Antibody Fv design against a Planctomycetaceae protein

The target is a carboxypeptidase regulatory-like domain-containing protein from Planctomycetaceae.

Target sequence: MNSVRQTSLSLFARISMICGLVAFTGCGGSGDPIPMLVPVTGMVEYLGKPLAGAAVSFSPQQAAETGSQRTSLGRTDENGVFTLMYNADYEGAIIGSHIVRISKLEGTDEEPGGEMLPSKYNAQSTLTETVSADGTNDFFFQLKK

Starting Fv, numbered sequentially along each chain: VH: DVQLQESGPGLVKPSQSLSLTCTVTGYSDIDFLTLNWIRQFPGNKLEWMGYINPFGKTYYNPSLKSRISITRDTSKNQFFLQLNSVTTEDTATYYCAIIQDSFDYWGQGTLVTVSA VL: DIVLTQSPTIMSVSPGEKVTLTCSASSSISSNFLYWYQQKPGSSPKVWIYSASKLASGVPARFSGSGSGTSYSLTISSMEAEDAASYFCLQTSKVPFTFGGGTKLELK

Structure prediction before any mutation:
């Protein structure tokens, strides 16, 4: 065994591993700890048709093990399909119960209007879904007037 | 239940920037609000200044052009307005507001006077 | 920009009389995005009517709204003292969102 290789890797790896593995405040400039996340996908329809360009959010009702209660966001594509992002870097959502909000503005991206969807699906939403560690997290929302 | 409160300096000198904060209480996640900034001039005329939508995208009144910036900080439940290069014509009461059918809330407003 | 015109600027009305306030748009808007606000001195605007015809919570039944396209109105079936205020229309059909110039309703 070459002790020089072990020592060099061990010293560099320990500094990196300590910063990366322990999620500690002393790492200087590390982001917030990332909780356990699971993938979440789904589809949105409005009045029986796929709803493109809608914002979908899953807001945890309880904090994760790290203390995070961060909302995961997605936007529906042309087929009404969304995938949730926890932040810019990580896909998925915190495990547990979530309040779901769905929003789509009138008009175009260049000249939008007000909210198209009833407030019962967004600002005043009572929609809930459970994100499971072991299940399929693929949700279907059929929105009505 | 939802309450909005504007805060910031009441007096600003010409050519400086106006900076206001809208603090939201009684609502859990401001990333789902479209938050509008509106001002009311002496003589009571109302002007929509712009909004920030749930995606964080902003839309501004062309009358304000590149002078305006609207931002938010979800961790503080706050929205922000910055208006650059102010003149006495910018003297007004400034409101933050949510405008969505019956889900409609306005702050009490804050008077900003632009004077030498 | 969609211009909303309210006239007259000031209206004086006796108690018990019917009041009709008008809001004309420079181009057609969806009635779903037409609002009326009431504002009393020293207070912020309060939503009074939304979607052109739906009363906000707590608004007395003597108020009604109607209209479509470019022509909208707010009606008070019988004027009461507490109705004295300024009334503004707002469109949110297309940015920039625009307000009417307002009508100040006074009790005679």
């Amino acid at each position: 065994m070459n002790s020089v290789r072990q020592t060099s890797l061990s010293l560099f790896a320990r500094i990196s591993m300590i910063c990366g593995l322990v999620a500690f405040t002393g790492c200087g400039g590390s982001g917030d700890p990332i909780p356990m996340l699971v993938p979440v996908t789904g589809m949105v329809e409005y009045l029986g048709k796929p709803l493109a360009g809608a914002a979908v959010s899953f807001s945890p009702q309880q904090a994760a093990e790290t203390g995070s209660q961060r909302t995961s966001l997605g936007r529906t594509d042309e087929n009404g399909v969304f995938t949730l992002m926890y932040n810019a870097d990580y896909e998925g959502a915190i495990i547990g119960s979530h309040i779901v909000r769905i929003s789509k503005l009138e008009g175009t991206d260049e000249e939008p209007g007000g909210e198209m969807l009833p407030s019962k699906y967004n600002a005043q939403s009572t929609l809930t879904e459970t994100v499971s560690a072991d299940g399929t997290n693929d949700f279907f929302f059929q929105l009505k007037k | 239940d939802v309450q909005l409160q504007e805060s910031g300096p009441g007096l600003v000198k010409p050519s400086q920037s106006l900076s206001l904060t809208c603090t939201v209480t009684g609502y859990s996640d401001i990333d789902f609000l479209t938050l509008n900034w509106i001002r009311q001039f002496p003589g009571n005329k109302l002007e929509w200044m712009g909004y920030i939508n749930p995606f964080g995208k902003t839309y501004y009144n062309p009358s304000l052009k590149s002078r305006i910036s609207i931002t938010r900080d979800t961790s503080k439940n706050q929205f922000f307005l910055q208006l650059n290069s102010v003149t006495t014509e910018d003297t007004a009461t400034y409101y933050c507001a949510i405008i969505q059918d019956s889900f409609d809330y306005w702050g009490q407003g804050t008077l900003v006077t632009v004077s030498a | 920009d969609i211009v909303l015109t309210q006239s007259p600027t000031i209206m004086s009305v006796s108690p018990g009389e019917k009041v009709t306030l008008t809001c004309s748009a420079s181009s057609s808007i969806s009635s779903n995005f037409l609002y009326w606000y009431q504002q009393k001195p020293g207070s912020s605007p309060k939503v009074w009517i939304y979607s052109a015809s739906k009363l906000a919570s707590g608004v007395p039944a003597r108020f009604s709204g109607s209209g479509s396209g470019t022509s909208y109105s707010l009606t008070i079936s019988s004027m009461e003292a507490e109705d004295a205020a300024s009334y503004f229309c707002l469109q949110t059909s297309k940015v920039p969102f625009t307000f009417g110039g307002g009508t100040k309703l006074e009790l005679k």

All structures and effects on binding described here are computed predictions, not measurements.

Round 1. Isoleucine goes in place of heavy-chain Tyr27, which packs against target Ala123 and hydrogen-bonds to its backbone, and arginine in place of light-chain Ser93, which grazes target Glu106, Pro112 and Gly113. Predicted affinity decreases, so the starting design remains the incumbent. Arg93 forms a salt bridge with Glu106, but Ile27 loses the hydrogen bond and most of the packing, which may outweigh the new charge pair.

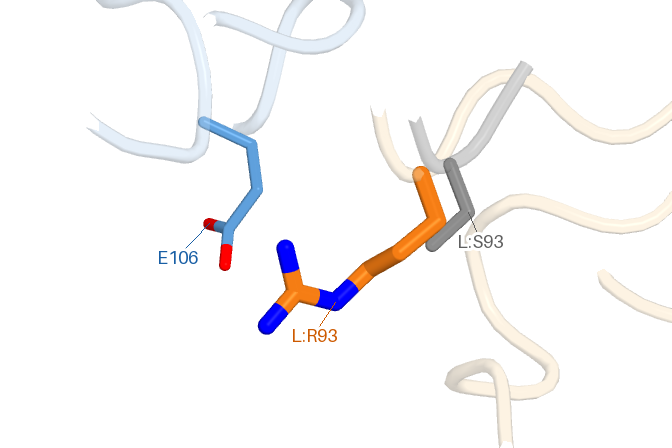
Arginine in place of light-chain Ser93 near target Glu106, with the old side chain gray, the new one orange and target residues blue. In every panel, a dashed line is a polar contact in that particular model; the discussion ignores those that don't recur across predictions.

Round 2. The mutations are tyrosine in place of heavy-chain Asp29, a hydrogen-bond partner of target Ser59 and Thr71, and isoleucine in place of light-chain Val95, which lies against target Glu111 and Pro112. The pair is predicted to be harmless, and the incumbent stays. Tyr29 only brushes target Arg101, suggesting that the aspartate's bonds are dispensable. Ile95, similarly branched, keeps valine's packing and its backbone bond to Pro112.

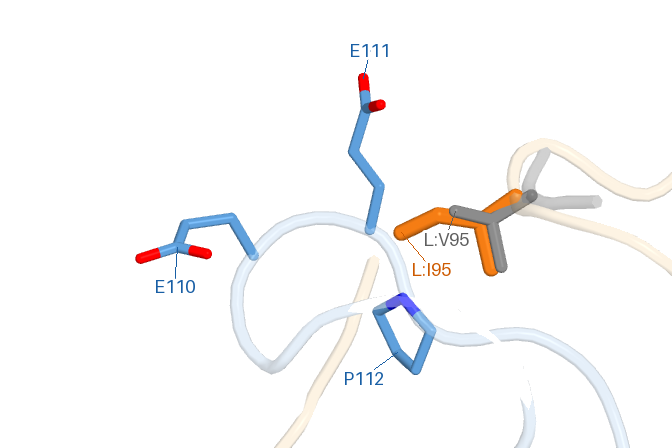
Isoleucine in place of light-chain Val95, with target Glu110, Glu111 and Pro112.

Round 3. Aspartate goes in place of heavy-chain Phe32, which rests on target Ser57 and Arg101. Lysine in place of light-chain Val95 and tyrosine in place of light-chain Phe97 alter the contacts with target Glu111 to Gly113. The set is predicted to destabilize the complex severely and is dropped. No reliable binding geometry emerges. Putting charges at two hydrophobic packing sites is a plausible cause.

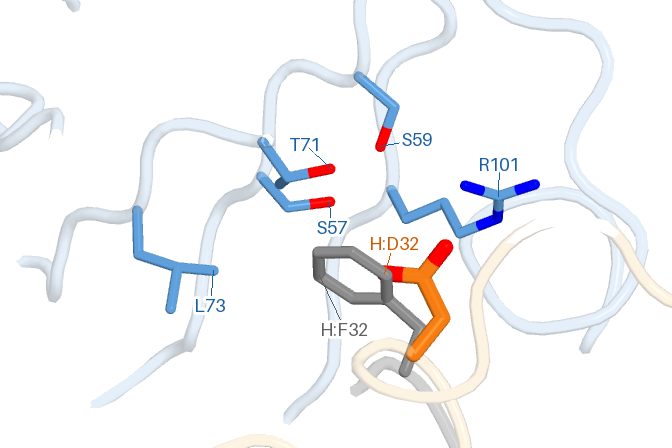
Aspartate in place of heavy-chain Phe32, overlaid on the incumbent's pose, with target Ser57, Ser59, Thr71, Leu73 and Arg101.

Round 4. The light chain takes arginine in place of Thr92, whose backbone bonds to that of target Gly114, and glycine in place of the lightly engaged Ser93. This variant scores far below the incumbent and is discarded. Its placement on the target is uncertain. A bulky residue beside a flexible one may disturb the CDR-L3 shape needed for backbone pairing.

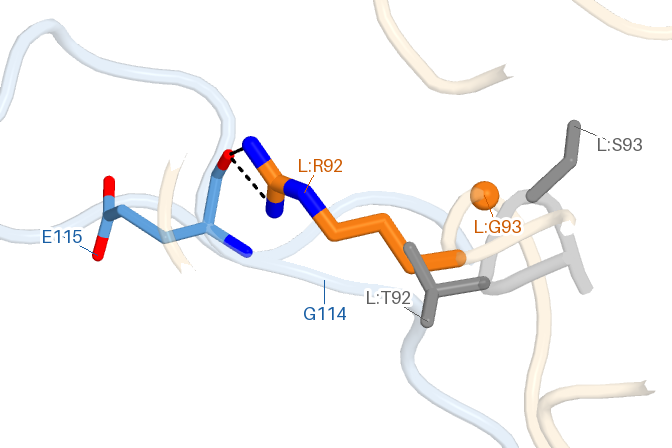
Arginine and glycine in place of light-chain Thr92 and Ser93, with target Gly114 and Glu115.

Round 5. The heavy chain receives leucine in place of Phe32, the ring on target Ser57 and Arg101, and tryptophan in place of Tyr59, which contacts target Asp109 and Pro112. The mutations are predicted to diminish binding and are not kept. Leu32 reaches Arg101 but not Ser57. Trp59 retains Pro112 and a bond to the Asp109 backbone but no longer packs on Asp109. Thinner packing at either site could be responsible.

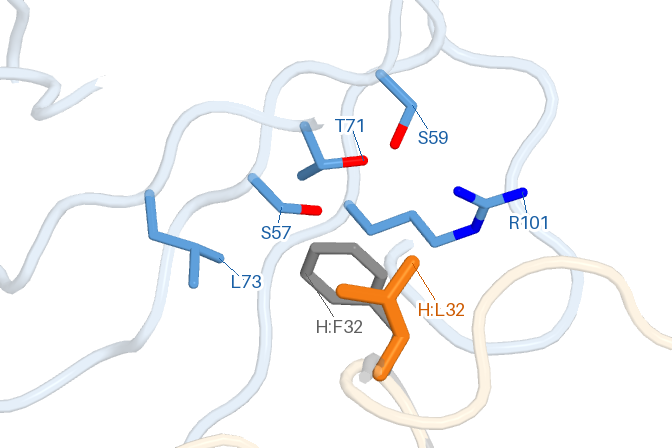
Leucine in place of heavy-chain Phe32, with target Ser57, Ser59, Thr71, Leu73 and Arg101.

Round 6. Threonine goes in place of heavy-chain Phe55, which leans on target Ala55 and Arg75, and tyrosine in place of light-chain Phe97, which covers target Gly113. Predicted affinity increases, and this variant becomes the incumbent. Thr55 makes no lasting contact and Tyr97 still covers Gly113, so the contacts do not explain the gain. Tyr97 now looks an unlikely sole cause of the drop in round 3.

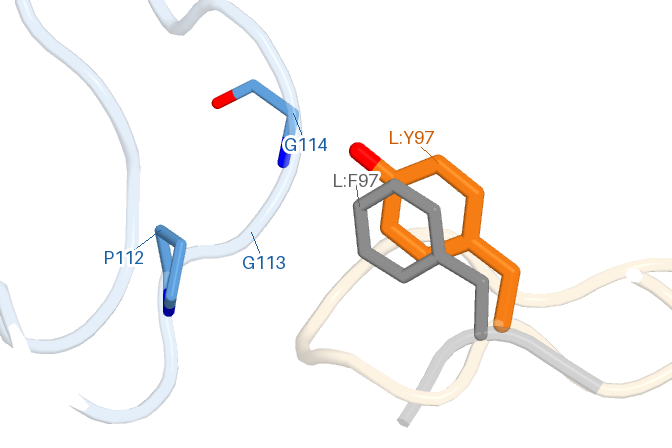
Tyrosine in place of light-chain Phe97, with target Pro112, Gly113 and Gly114.

Round 7. The heavy chain gets isoleucine in place of Thr34 and tyrosine in place of Asn53, neither of which consistently touches the target. The pair is predicted to stabilize the complex, and both are carried forward. Tyr53 hydrogen-bonds to target Ser103 and packs against Leu105, while Ile34 skims Leu105 and Glu115. Heavy-chain Tyr51 also gains a bond to the target Gly113 backbone. A ring with a hydroxyl seems well suited to this partly greasy, partly polar patch, though neither mutation is tested alone.

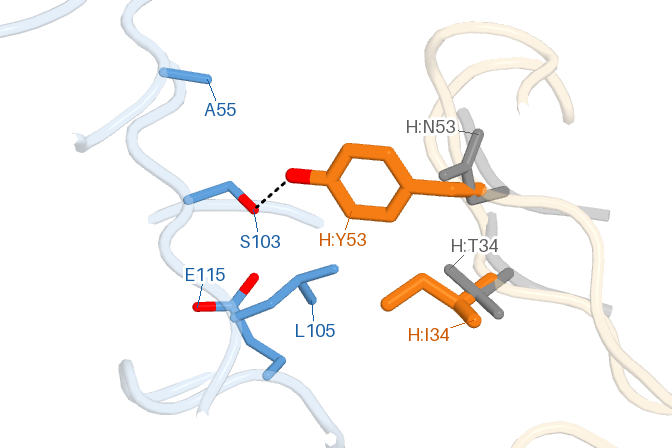
Tyrosine and isoleucine in place of heavy-chain Asn53 and Thr34, with target Ala55, Ser103, Leu105 and Glu115.

Round 8. Alanine goes in place of heavy-chain Tyr51, bonded to the target Gly113 backbone, and glycine in place of light-chain Tyr97, which in the incumbent covers Gly113 and bonds to the Gly114 backbone. Predicted affinity decreases sharply, and the incumbent stands. The model finds no dependable pose. Glycines leave the target's backbone exposed, and removing both rings probably takes away the surface it rests on.

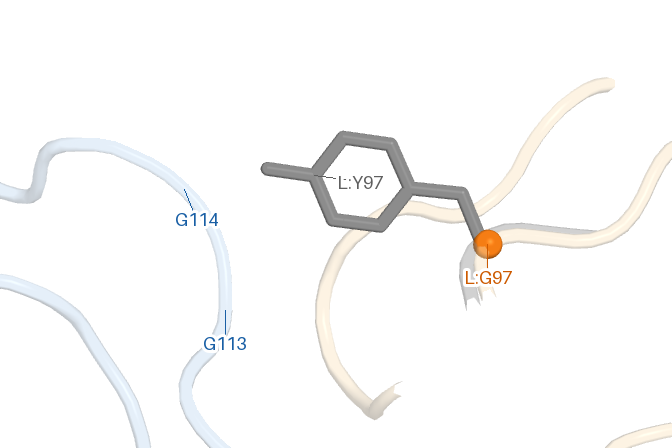
Glycine in place of light-chain Tyr97, overlaid on the incumbent's pose, with target Gly113 and Gly114.

Round 9. Phenylalanine goes in place of heavy-chain Gln100, which packs on target Glu115 and bonds to Asn122, and leucine in place of heavy-chain Phe103, which sits on target Ala123 and Gln124. Alanine in place of light-chain Val95 shortens the side chain facing target Glu111 and Pro112. The combination is predicted to be very harmful and is rejected. With no trustworthy pose, the cause is unclear, although phenylalanine cannot supply glutamine's hydrogen bond.

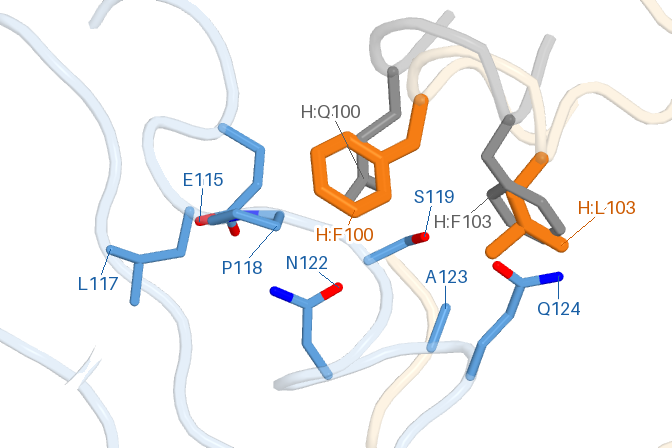
Phenylalanine and leucine in place of heavy-chain Gln100 and Phe103, with target Glu115, Leu117, Pro118, Ser119, Asn122, Ala123 and Gln124.

Round 10. The heavy chain takes valine in place of Tyr51, the partner of target Gly113, and asparagine in place of Phe103, the ring on target Ala123 and Gln124. Predicted affinity is essentially unchanged, and the incumbent is retained. Asn103 packs and hydrogen-bonds with target Ser119. Val51 loses contact, but heavy-chain Tyr53 gives up target Ser103 and takes over the Gly113 bond. These substitute contacts may offset the losses.

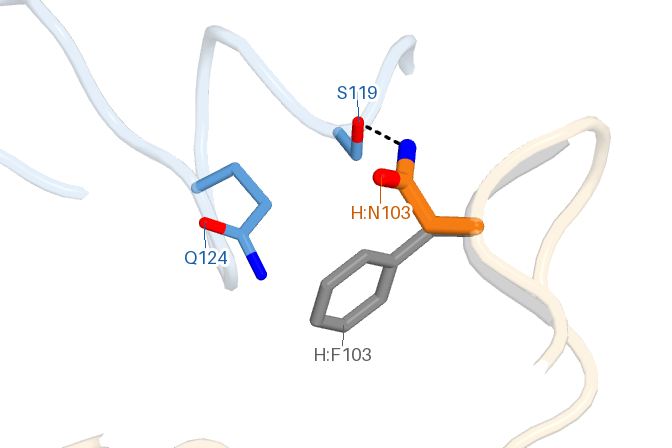
Asparagine in place of heavy-chain Phe103, with the incumbent overlaid on the new pose, beside target Ser119 and Gln124.

Round 11. Serine goes in place of heavy-chain Phe103, by target Ala123 and Gln124. The light chain gets asparagine in place of Thr92, backbone-paired with target Gly114, and arginine in place of Lys94, now salt-bridged to target Glu111. The variant scores below the incumbent and is set aside. Ser103 bonds to target Ser119 without packing, and Asn92 keeps the backbone pairing. Arg94 touches Glu111 without a salt bridge, light-chain Tyr97 loses its Gly114 bond, and light-chain Lys54 approaches the like-charged target Lys145. Several small costs probably add up.

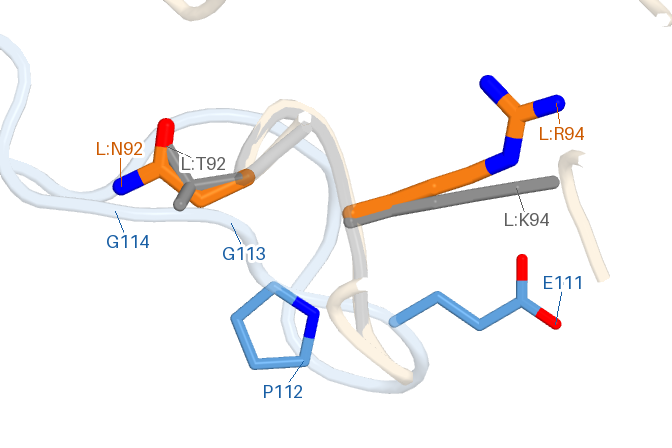
Arginine and asparagine in place of light-chain Lys94 and Thr92, with target Glu111 through Gly114.

Round 12. The mutations are leucine in place of heavy-chain Phe103, on target Ala123 and Gln124, and arginine in place of light-chain Tyr97, on target Gly113 and Gly114. They are predicted to diminish binding greatly, and neither is adopted. The pose is unresolved. A flexible cation may be a poor substitute for a flat ring against glycine, but Leu103 also featured in round 9 and remains suspect.

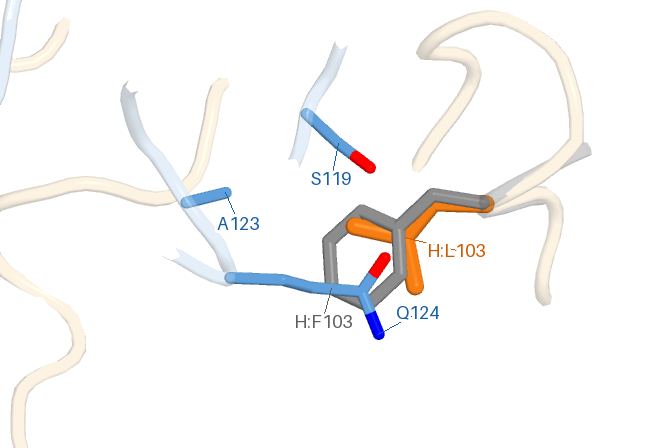
Leucine in place of heavy-chain Phe103, overlaid on the incumbent's pose, with target Ser119, Ala123 and Gln124.

Round 13. Three heavy-chain positions without stable target contacts change: glutamate in place of Asp31, glutamine in place of Pro54 and aspartate in place of Ser102. Together they are predicted to boost binding, giving a new incumbent. Only Gln54 reaches the target, grazing Ala55 and Ser103. However, heavy-chain Asp29 gains a salt bridge to target Arg101, and heavy-chain Phe32 gains packing on target Ser57. The benefit may be indirect, through better seating of CDR-H1.

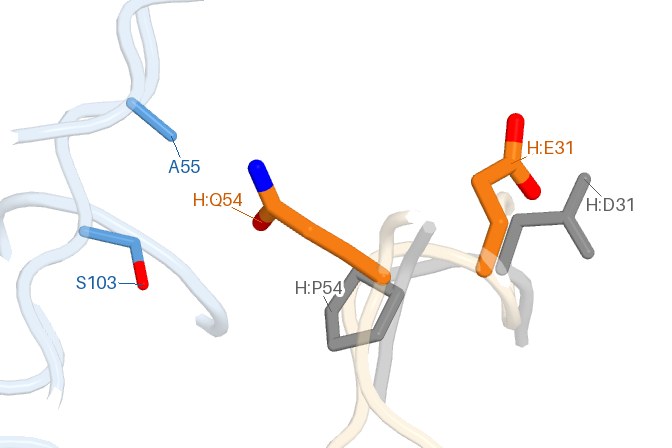
Glutamine and glutamate in place of heavy-chain Pro54 and Asp31, with target Ala55 and Ser103.

Round 14. Tyrosine goes in place of heavy-chain Gln100, which contacts target Glu115 and Asn122. Valine in place of heavy-chain Thr55 and tryptophan in place of light-chain Lys54 change positions with no regular contact. The set is predicted to be harmful, so the incumbent holds. Tyr100 keeps glutamine's partners and adds bonds to the backbone of target Leu117, Pro118 and Ser119. Val55 brushes target Leu73, and Trp54 stays clear. These richer contacts leave the decline unexplained.

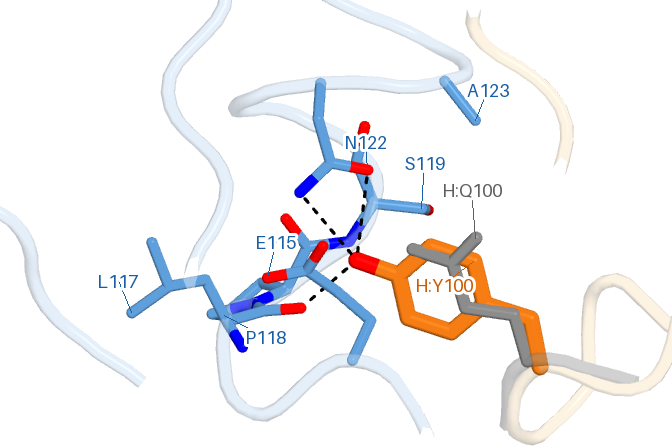
Tyrosine in place of heavy-chain Gln100, with target Glu115, Leu117, Pro118, Ser119, Asn122 and Ala123.

Round 15. The light chain receives leucine in place of Phe33, which spans target Glu106, Gly114 and Met116, and valine in place of Ser93, which skims target Glu106, Pro112 and Gly113. The variant scores level with the incumbent and does not displace it. Leu33 keeps only Glu106, and Val93 touches as lightly as serine, so the ring's wider reach appears to add little.

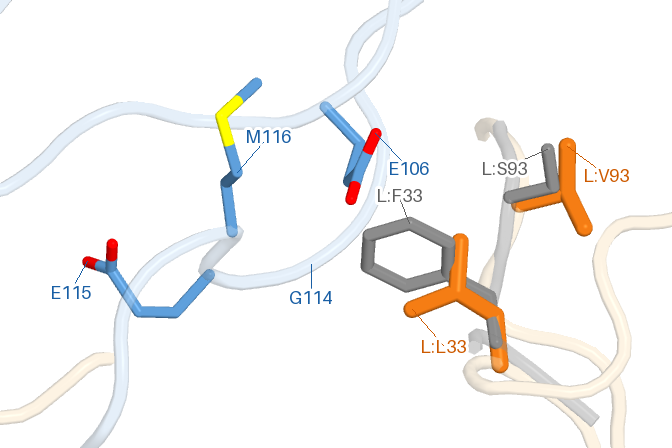
Leucine and valine in place of light-chain Phe33 and Ser93, with target Glu106, Gly114, Glu115 and Met116.

Round 16. Tyrosine goes in place of heavy-chain Phe32, on target Ser57 and Arg101. Histidine in place of heavy-chain Tyr51 and threonine in place of light-chain Tyr97 change the rings at target Gly113 and Gly114. Predicted affinity decreases steeply, and the mutations are abandoned. Tyr32 bonds to target Ser59 and Thr71 but leaves Ser57, and heavy-chain Asp29 loses its salt bridge. His51 and Thr97 both disengage. Since round 10 tolerated losing Tyr51, Tyr97 may be the costlier loss.

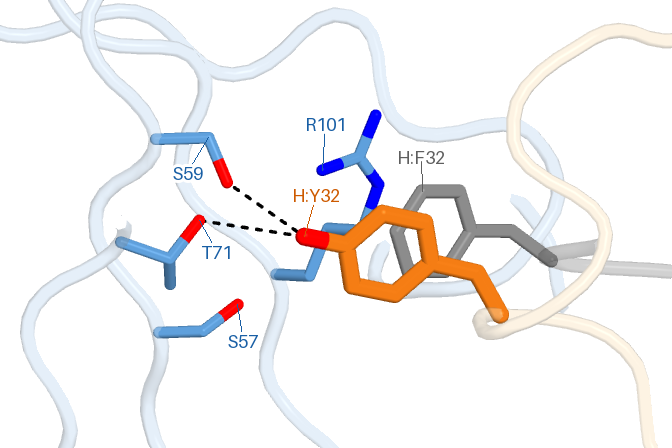
Tyrosine in place of heavy-chain Phe32, with target Ser57, Ser59, Thr71 and Arg101.

Round 17. The heavy chain takes tyrosine in place of Leu33, which grazes target Ala123, and arginine in place of Tyr53, which engages target Ser103 and Leu105. Leucine goes in place of light-chain Phe33, by target Glu106, Gly114 and Met116. The trio is predicted to destabilize the complex strongly and is not kept. Arg53 retains only Leu105, Tyr33 loses contact, and the new light-chain leucine holds only Glu106. Heavy-chain Asp101 and Asp102 gain bonds around target Ser119, but heavy-chain Tyr27, Asp29 and Phe32 all lose contacts. The leucine was tolerated in round 15, so the heavy-chain mutations are the likelier cause.

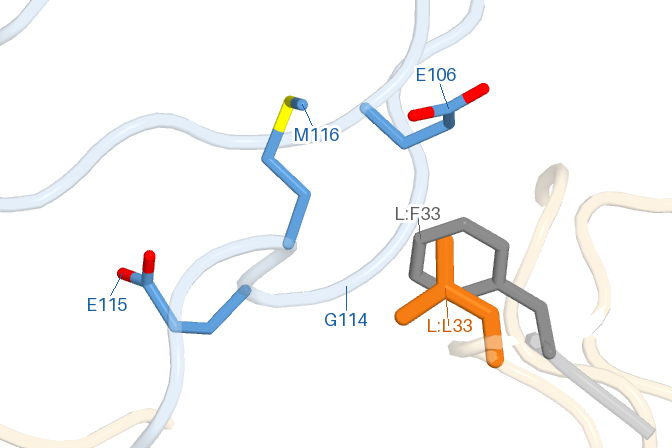
Leucine in place of light-chain Phe33, with target Glu106, Gly114, Glu115 and Met116.

The best design overall is the round 13 incumbent, which scores far above the start and has a confidently predicted interface. It carries heavy-chain Glu31, Ile34, Tyr53, Gln54, Thr55 and Asp102, with light-chain Tyr97.

Final sequence: VH: DVQLQESGPGLVKPSQSLSLTCTVTGYSDIEFLILNWIRQFPGNKLEWMGYIYQTGKTYYNPSLKSRISITRDTSKNQFFLQLNSVTTEDTATYYCAIIQDDFDYWGQGTLVTVSA VL: DIVLTQSPTIMSVSPGEKVTLTCSASSSISSNFLYWYQQKPGSSPKVWIYSASKLASGVPARFSGSGSGTSYSLTISSMEAEDAASYFCLQTSKVPYTFGGGTKLELK

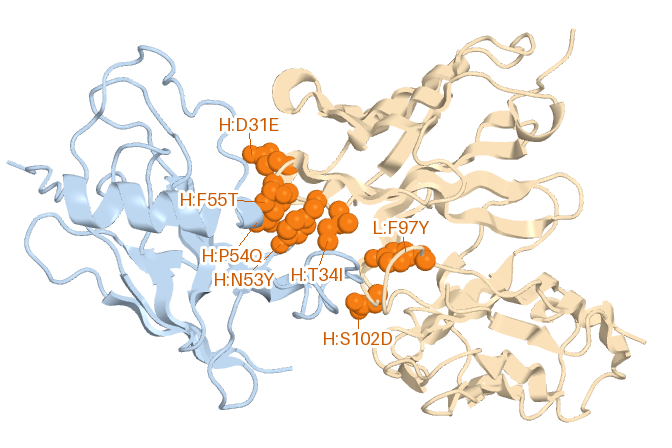
The final complex, with the target pale blue, the binder pale orange and side chains that differ from the start as orange spheres.

The predictions favor a binder that cradles the target loop from Glu111 to Gly114. On the light chain, that means backbone pairing through Thr92 and Val95, a branched hydrophobic residue at 95, lysine at 94 opposite target Glu111, and tyrosine at 97 over the glycines. Heavy-chain Tyr51 and Tyr59 support the same loop.

Elsewhere on the heavy chain, the predictions favor tyrosine at 53 for target Ser103 and Leu105, phenylalanine at 32 with aspartate at 29 for target Arg101, and tyrosine at 27 for target Ala123. Glutamine at 100 serves target Asn122, and phenylalanine at 103 covers target Ala123 and Gln124. Heavy-chain 29, 51 and 103 and light-chain 33 and 93 each tolerate some change.

Because mutations came in groups, the cautions are provisional. The predictions disfavor non-aromatic residues at light-chain 97, replacements for heavy-chain Phe32, leucine at heavy-chain 103, aromatic rings at heavy-chain 100, and arginine with glycine at light-chain 92 and 93. Added contacts alone do not ensure higher predicted affinity.